The target is dCMP deaminase from Pteriomorphia.

Target sequence: MDTRAFNGTKTDDSPHHKLSDKRGWYINWDEYFMAIALVSAQRSKDPVTQVGACIVNKDNRIVGVGYNGMPNGCSDDDLPWGKSSTNILETKKFYVCHAEMNAIMNKISSNIEGCTIFVSLFPCNECTKIIIQSGIKSVVYYDDKNIHKAEAKASQVMLKKANIHIRYYMNFSVEC

Starting binder sequence: MDPLEALAEFFIAHAQQILRDAQRELREVDAAMARAEDPEEFDEERAQLLRRIARRRFIIRQKRQTVRERRAERRRERQ

Structure prediction before any mutation:
């Protein structure tokens, strides 16, 4: 494999690139869709964990984008963003909608069966249920911060049993 | 700034933030292990943090290589 291979489609390594040739350097689909998820996370007002998601169909078209935030109609200023408190109702845990849920619920297609979801963080067990029930068949994740926790272990069990392909984001292609 | 370089720098900055957080968490785990009656209870978490650090370092290296290659291409295009 050419080690100068690429963040995308095979690049031309010739120093004499012709005017009629396609551009030698452009981002690949994985980098493009993951960049969308990472940028979407920058919309999140969560002070600790910002998560983004991008749903793509088999034709490489984006059909949903989301980031973690409070439910519609509930101001981000009115509900708590803290992680821990003696009163659990003073934490974000019970109120925040995850990026995956928001991307799926805000889809621009009536059906996302067979789609791929790109997520900045490996999905928790609740989002995994929603991913499965929506008909998504592939998950690409950027970060696995919580992979050792029970919620993520449950996610791995469900994804395997549902025959959903899951992979870690890597910035190379096996076919180049 | 070239837009492809700017995108690579965005990925680098994001990966560096995660790397710093993982390194902080590793220090906290190591401190907790030093105080624990059963340090082995932290083995899985520690191994995961080390793997997460290695993955972030790999992404940073790849994106820095992209920046170097893009800069070299832009210099040739001006020639």

Every structure and every effect on binding described here is a computed prediction, not a measurement.

Trial 1 applies Glu25Asp/Glu45Ala/Arg56His/Lys63Ala to the starting minibinder, and the modelled interaction gets much weaker. In the binder's first helix, the shorter Asp25 loses the salt bridge to target Lys145. In its second helix, Ala45 only grazes target His148, and Ala63 gives up a salt bridge to target Glu31 and a hydrogen bond to Asn171. His56 still lies against target Tyr142 but lacks arginine's hydrogen bonds to that residue's backbone and to Tyr168. The binder also shifts, breaking the bridge from its Arg55 to target Asp144. Losing so many polar links probably explains the drop, and the starting design stays.

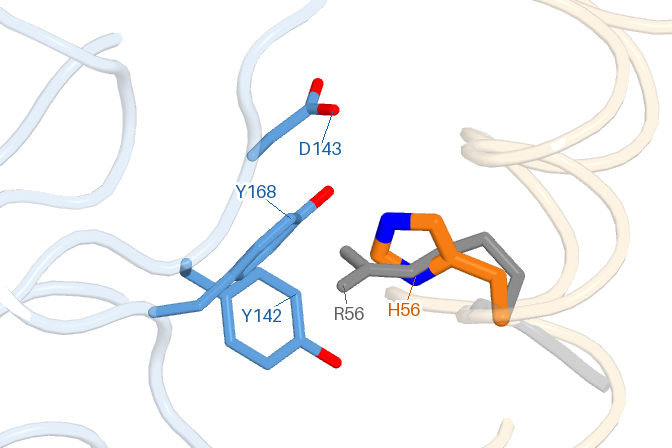
Arg56His, with the old side chain in gray, the new one in orange and target residues Tyr142, Asp143 and Tyr168 in blue. Only one of the repeated predictions is pictured each time, with dashes for its possible hydrogen bonds; the discussion ignores those that don't recur across predictions.

Trial 2, Ala6Gly/His14Lys/Gln48His/Arg56Ala, leaves predicted binding about the same. Binder position 6 has no lasting contact before or after, while Lys14 keeps target Tyr142 but lets go of Leu38. In the second helix, His48 hydrogen-bonds to the backbone of target Asp144 and Lys145 and rests against Ile147 and His148, covering more of this loop than glutamine does. Ala56 loses all of arginine's contacts. Gains and losses may cancel, and the result suggests that losing Arg56 is not enough to explain trial 1. No swap is kept.

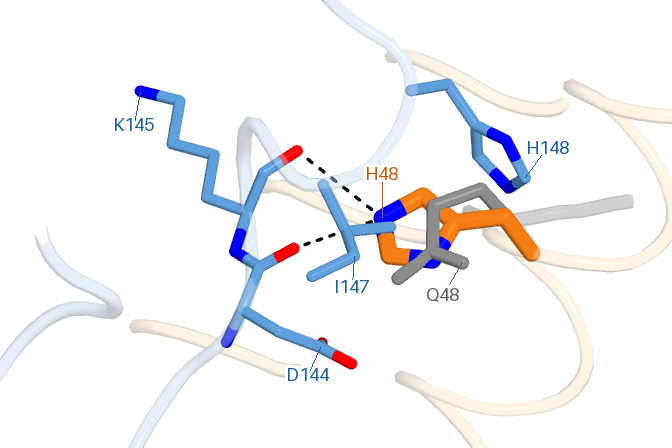
Gln48His beside target Asp144, Lys145, Ile147 and His148.

Trial 3, Leu4Ile/Glu45Arg/Gln48His, is predicted to improve binding. Near the binder's N terminus, Ile4 keeps leucine's contact with target Trp25 but not with Arg23. Arg45 finds no steady partner, whereas the glutamate touched target His148. His48 preserves glutamine's hydrogen bonds to the backbone and side chain of target Asp144 and its contact with Ile147, and adds packing against Asp144 and Lys145. A flat ring that also forms hydrogen bonds plausibly suits this polar loop, though its contribution is not isolated. The binder's Glu25 loses its bridge to target Lys145, evidently a tolerable loss. All three swaps are carried forward in the best design so far.

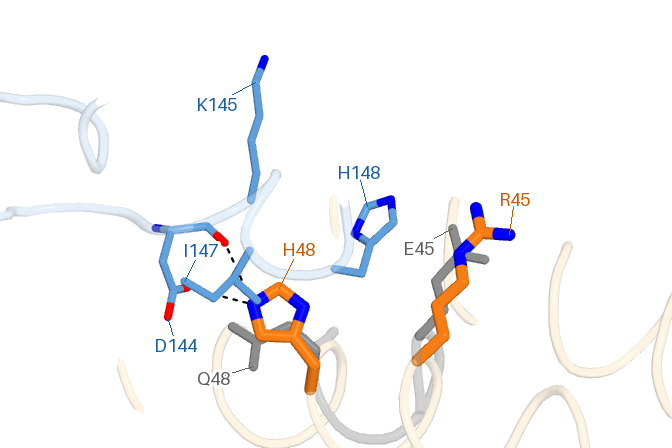
Gln48His and Glu45Arg with target Asp144, Lys145, Ile147 and His148.

With Phe11Tyr/His14Lys/Phe58Ser/Lys63Gly in trial 4, the predicted effect is negative. The binder's Phe11 lies against the target helix bearing Ala35 and Leu38; tyrosine stays there and adds hydrogen bonds to the backbone of Glu31 and Ala35. However, Lys14 leaves target Leu38, Ser58 leaves Met170, and Gly63 cannot form the bridge to Glu31. The binder moves, and its His48 loses the hydrogen bond to the side chain of target Asp144. These losses seem to outweigh the new bonds, and glycine may also loosen the helix. The swaps are dropped.

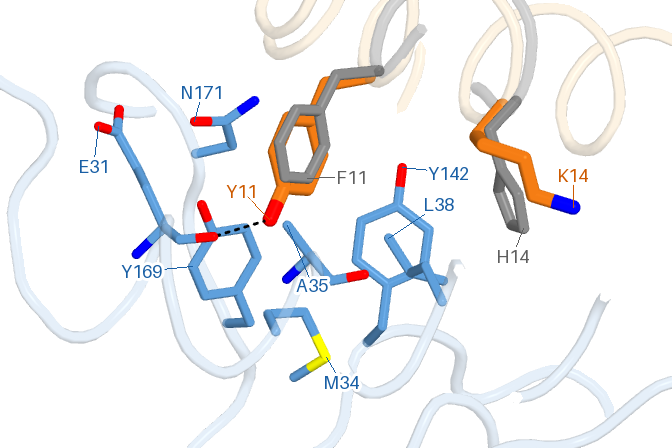
Phe11Tyr and His14Lys near target Glu31, Ala35, Leu38, Tyr142 and Tyr169.

Trial 5 introduces Ile18Met/Arg55Glu/Glu69Gln, and by the model the design is far less likely to bind. Met18 keeps isoleucine's contacts with target Tyr142 and Asp143, and Gln69 stays against target Trp25. The main change is midway along the binder's second helix, where Arg55 paired with target Asp144. Glu55 gains a hydrogen bond to target Tyr168 but sets a negative charge beside the aspartate. Turning attraction into repulsion is the likeliest cause, and the trial 3 design stands.

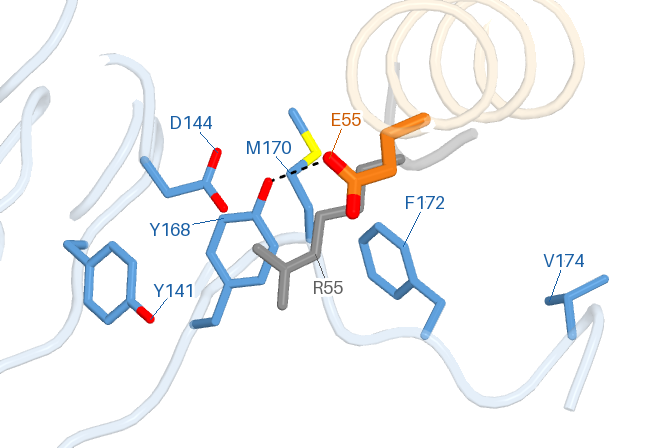
Arg55Glu with target Asp144, Tyr168 and Met170.

In trial 6, His14Gln/Gln17Arg/Ile18Val/Phe58Ala, the modelled interaction gets stronger. The swapped residues themselves touch less: Gln14 and Val18 only brush the target surface around Leu38, Tyr142 and Asp143 that their predecessors covered. Ala58 gives up target Met170, and position 17 has no steady partner either way. The gains appear elsewhere in the binder's first helix, where the backbone of Ala15 hydrogen-bonds to target Tyr142 and Asp21 forms a salt bridge with Lys145, although binder Arg24 also comes near that positive charge. Less bulk at 14 and 18 may let the helix settle against the loop, but no single swap can be credited. All four are kept, making this the best design so far.

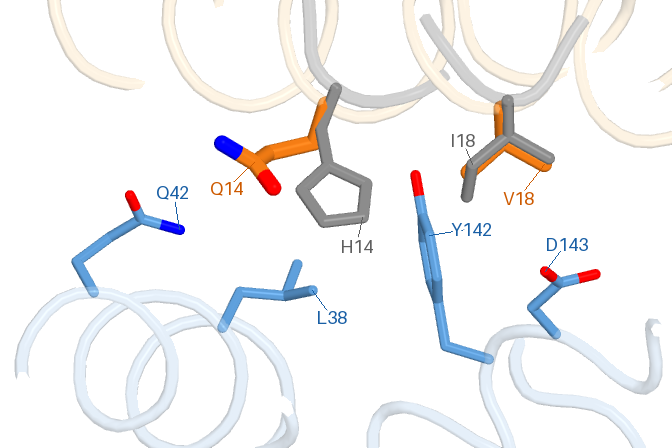
His14Gln and Ile18Val facing target Leu38, Gln42, Tyr142 and Asp143.

Trial 7, Ile59Val/Lys63Glu/Glu73Gln, is predicted to impair binding severely. All three positions lie in the binder's second helix. The smaller Val59 keeps target Met170 but trades Tyr142 for Phe172. Glu63 carries the same charge as target Glu31, so lysine's salt bridge disappears. Gln73 still lies against target Trp25 without glutamate's hydrogen bond, and binder Arg56 loses a bridge to target Asp143. The charge reversal is a plausible contributor among these losses. Nothing is retained.

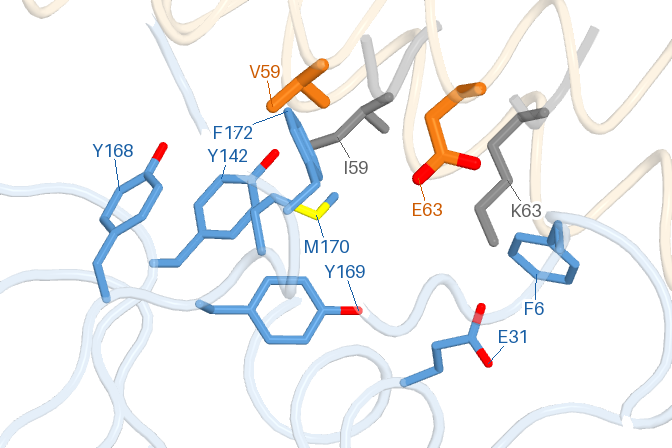
Ile59Val and Lys63Glu with target Glu31, Tyr142, Met170 and Phe172.

Trial 8 tests Phe11Tyr/Glu25Tyr/Arg45Pro/Arg55Glu, and the predicted effect is negative. Tyr11 again keeps the ring's contacts and hydrogen-bonds to the backbone of target Glu31 and Ala35. Binder positions 25 and 45 lose only faint contacts, though proline could strain the second helix. Glu55 forfeits the bridge to target Asp144, which binder Arg51 takes up, perhaps making the setback smaller than in trial 5. The binder's Arg56 also parts from target Asp143, and its Ile59 from Tyr142. The best design so far is unchanged.

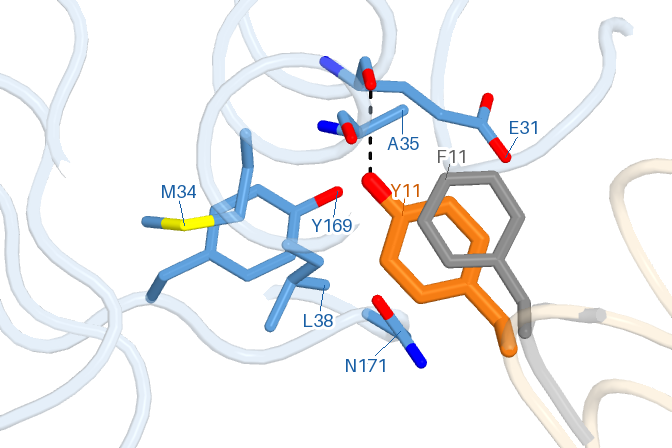
Phe11Tyr against target Glu31, Met34, Ala35 and Leu38.

After Phe11Leu/Ala15Ser/His48Tyr/Arg52Asn in trial 9, the modelled interaction is much weaker. Leu11 reaches target Glu31 but no longer Ala35 or Leu38, suggesting that this patch needs a broad ring. Ser15 adds a hydrogen bond to target Tyr142. Tyr48 bonds to the side chain of target Asp144 but loses histidine's hold on its backbone and on Lys145 and His148. Neutral Asn52 replaces arginine's bridge to target Asp143 with a hydrogen bond to Asp144. The binder repositions, and its Asp21 and Arg55 lose their salt bridges too. Both helices appear to lose their footing, and the swaps are discarded.

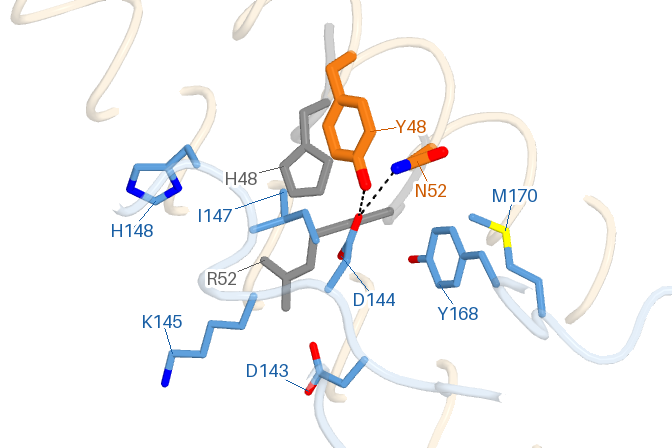
His48Tyr and Arg52Asn along target Asp143, Asp144, Lys145, Ile147 and His148.

Trial 10, Phe10Trp/Glu25Asp/Arg55Ser/Lys63Arg, makes the design less likely to bind, by the model. Trp10 keeps phenylalanine's contacts with target Leu38 and Val39 and adds Ala35, but the binder's neighbouring Phe11 loses Leu38, possibly through crowding. Asp25 gains a bridge to target Lys145, and Arg63 preserves the one to Glu31 while adding a hydrogen bond to Tyr169. Ser55 stays on target Tyr168 but has no charge to pair with Asp144, and binder Arg56 loses its bridge to Asp143. The added contacts apparently do not repay a looser grip on the aspartates, so the trial 6 design remains.

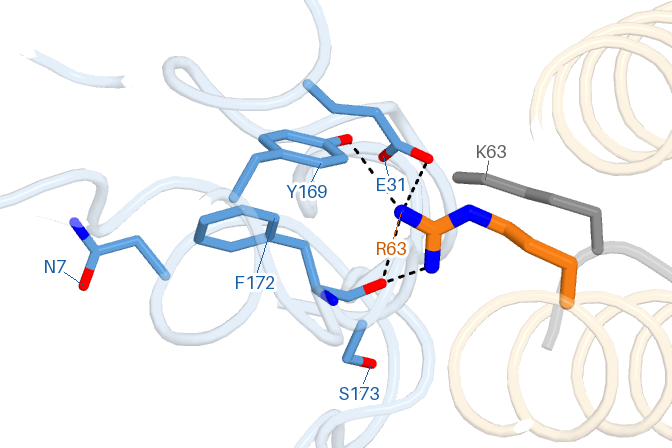
Lys63Arg near target Glu31, Tyr169 and Phe172.

For trial 11, Ile4Tyr/Phe10Leu/Arg52Ala/Glu69Ile, the predicted effect is strongly negative. The binder cannot be placed reliably, so only the former contacts offer clues. Its Ile4 grazed target Arg23 and Trp25, Phe10 covered Leu38 and Val39, Arg52 paired with Asp143, and Glu69 lay against Trp25. Removing a ring from the hydrophobic patch and a charge opposite the acidic loop could each be costly. None of the swaps is adopted.

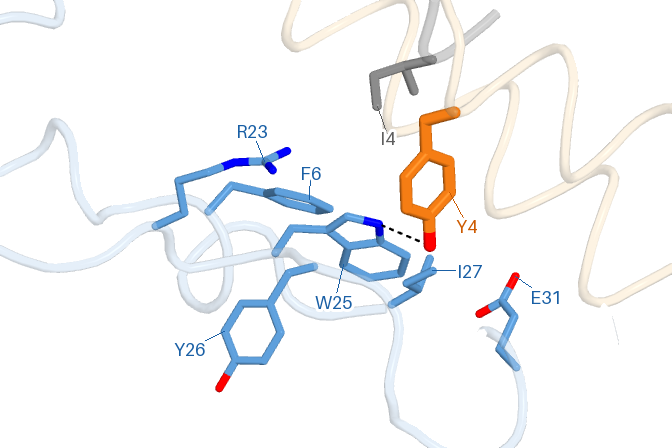
Ile4Tyr beside target Arg23, Trp25 and Ile27.

Trial 12 brings Ile4Leu/Phe10Tyr/Asp21Val/Lys63Phe and is predicted to impair binding greatly, leaving the binder's position uncertain. Leu4 simply restores the starting residue, while Tyr10 adds a hydroxyl to a ring that faced the nonpolar Leu38 and Val39 of the target. Val21 and Phe63 remove the charges that paired with target Lys145 and Glu31, respectively. Those missing partners are a reasonable suspect, though there are no dependable new contacts to check. This variant is set aside.

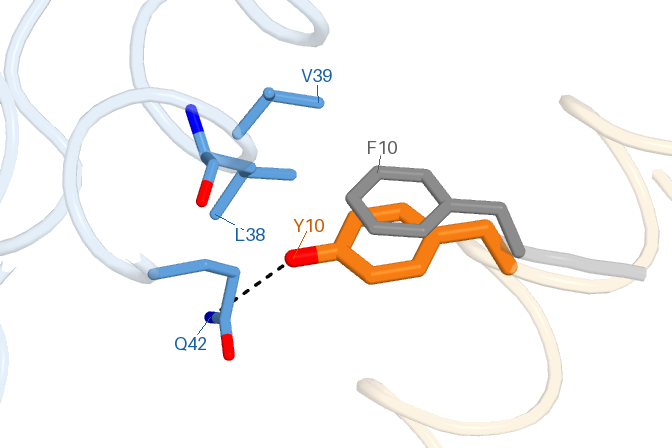
Phe10Tyr with target Leu38, Val39 and Gln42.

With Asp21Ser/Glu25Gln/Gln62Ser/Glu77Gln in trial 13, the modelled interaction gets far weaker. Binder positions 62 and 77, in the second helix, have at most glancing contacts before and after. In the first helix, Ser21 loses the salt bridge to target Lys145, and Gln25 loses a faint contact with the same lysine. Binder Arg24 moves away from that like charge, yet the design still suffers. The Asp21 bridge is the clearest loss, although earlier designs manage without it and the contacts do not fully explain so large a drop. The swaps are not kept.

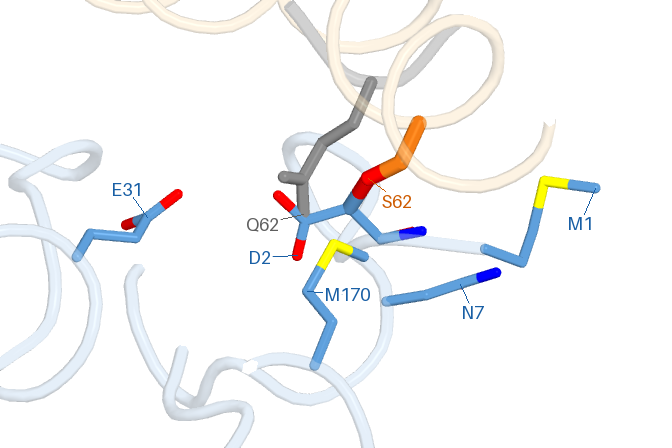
Gln62Ser near target Met1, Glu31 and Met170.

Trial 14, Ala15Val/Val18Ile/Arg55Lys, leaves the design far less likely to bind, by the model, and gives no trustworthy arrangement of the complex. The swaps are chemically mild, but Val15 adds branching where the binder's backbone bonded to target Tyr142, and Ile18 restores bulk next to Tyr142 and Asp143. Together they may hold the first helix off the loop. Lys55 keeps the positive charge but lacks the flat guanidinium group of the arginine that engaged target Asp144 and Tyr168, so charge alone may not suffice. The best design so far holds.

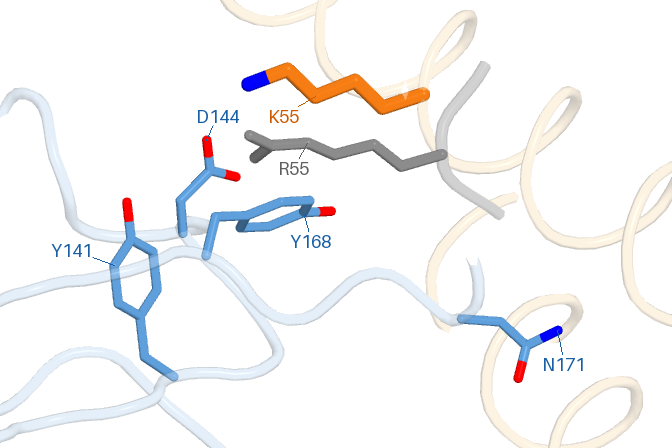
Arg55Lys with target Tyr141, Asp144 and Tyr168.

In trial 15, Asp21Trp/His48Tyr/Arg55Met, the predicted effect is again strongly negative, and where the binder sits is unclear. All three original residues held the same target loop: binder Asp21 paired with Lys145, His48 hydrogen-bonded to Asp144, and Arg55 formed a salt bridge with that aspartate. Tryptophan and methionine cannot make such bridges, and tyrosine covered less of the loop than histidine in trial 9. Losing this polar network probably accounts for the result, and the swaps are rejected.

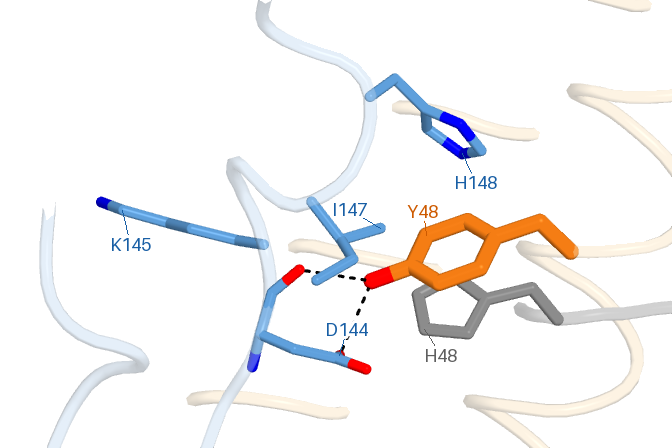
His48Tyr beside target Asp144, Lys145, Ile147 and His148.

The best design overall comes from trial 6 and carries Leu4Ile/His14Gln/Gln17Arg/Ile18Val/Glu45Arg/Gln48His/Phe58Ala. It is predicted to bind far better than the starting design, and its interface is modelled with confidence.

Final binder sequence: MDPIEALAEFFIAQAQRVLRDAQRELREVDAAMARAEDPEEFDERRAHLLRRIARRRAIIRQKRQTVRERRAERRRERQ

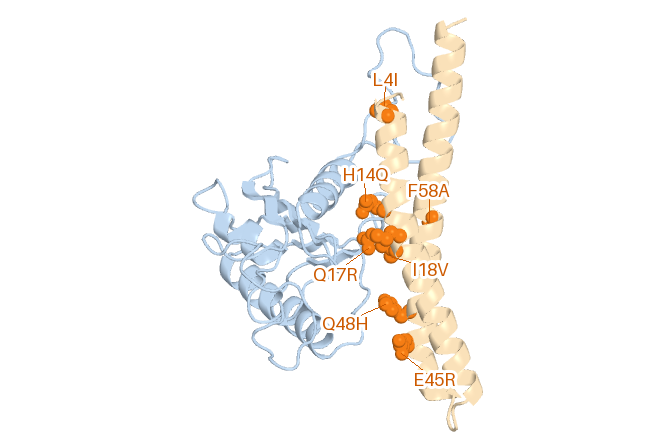
The whole final complex, with the target in pale blue, the binder in pale orange and the side chains that differ from the start as orange spheres.

The predictions favor a binder that combines hydrophobic packing with matched charges, though the grouped swaps make each position's role an inference. On the hydrophobic side, they favor phenylalanines at binder positions 10 and 11 against the target helix running from Glu31 to Val39. Binder Leu7 covers target Ile27, Ile59 covers Tyr142 and Met170, and Glu69 and Glu73 lie against Trp25. Modest side chains at binder positions 14, 15 and 18 appear to suit the approach to target Tyr142, and position 58 needs no ring.

On the polar side, the predictions favor binder His48 along the target loop from Asp144 to His148, Arg52 opposite Asp143 and Arg55 opposite Asp144. Binder Arg56 supports this network, although one variant tolerates its loss. They also favor binder Asp21 facing target Lys145 and a positive residue, here Lys63, facing Glu31. The changes to avoid are those that recur in designs predicted to be weaker: acidic or neutral residues at 55 and 63, uncharged residues at 21 and 52, tyrosine at 48, and replacements for either phenylalanine. Extra contacts do not by themselves improve predicted binding when they come at the expense of these pairings.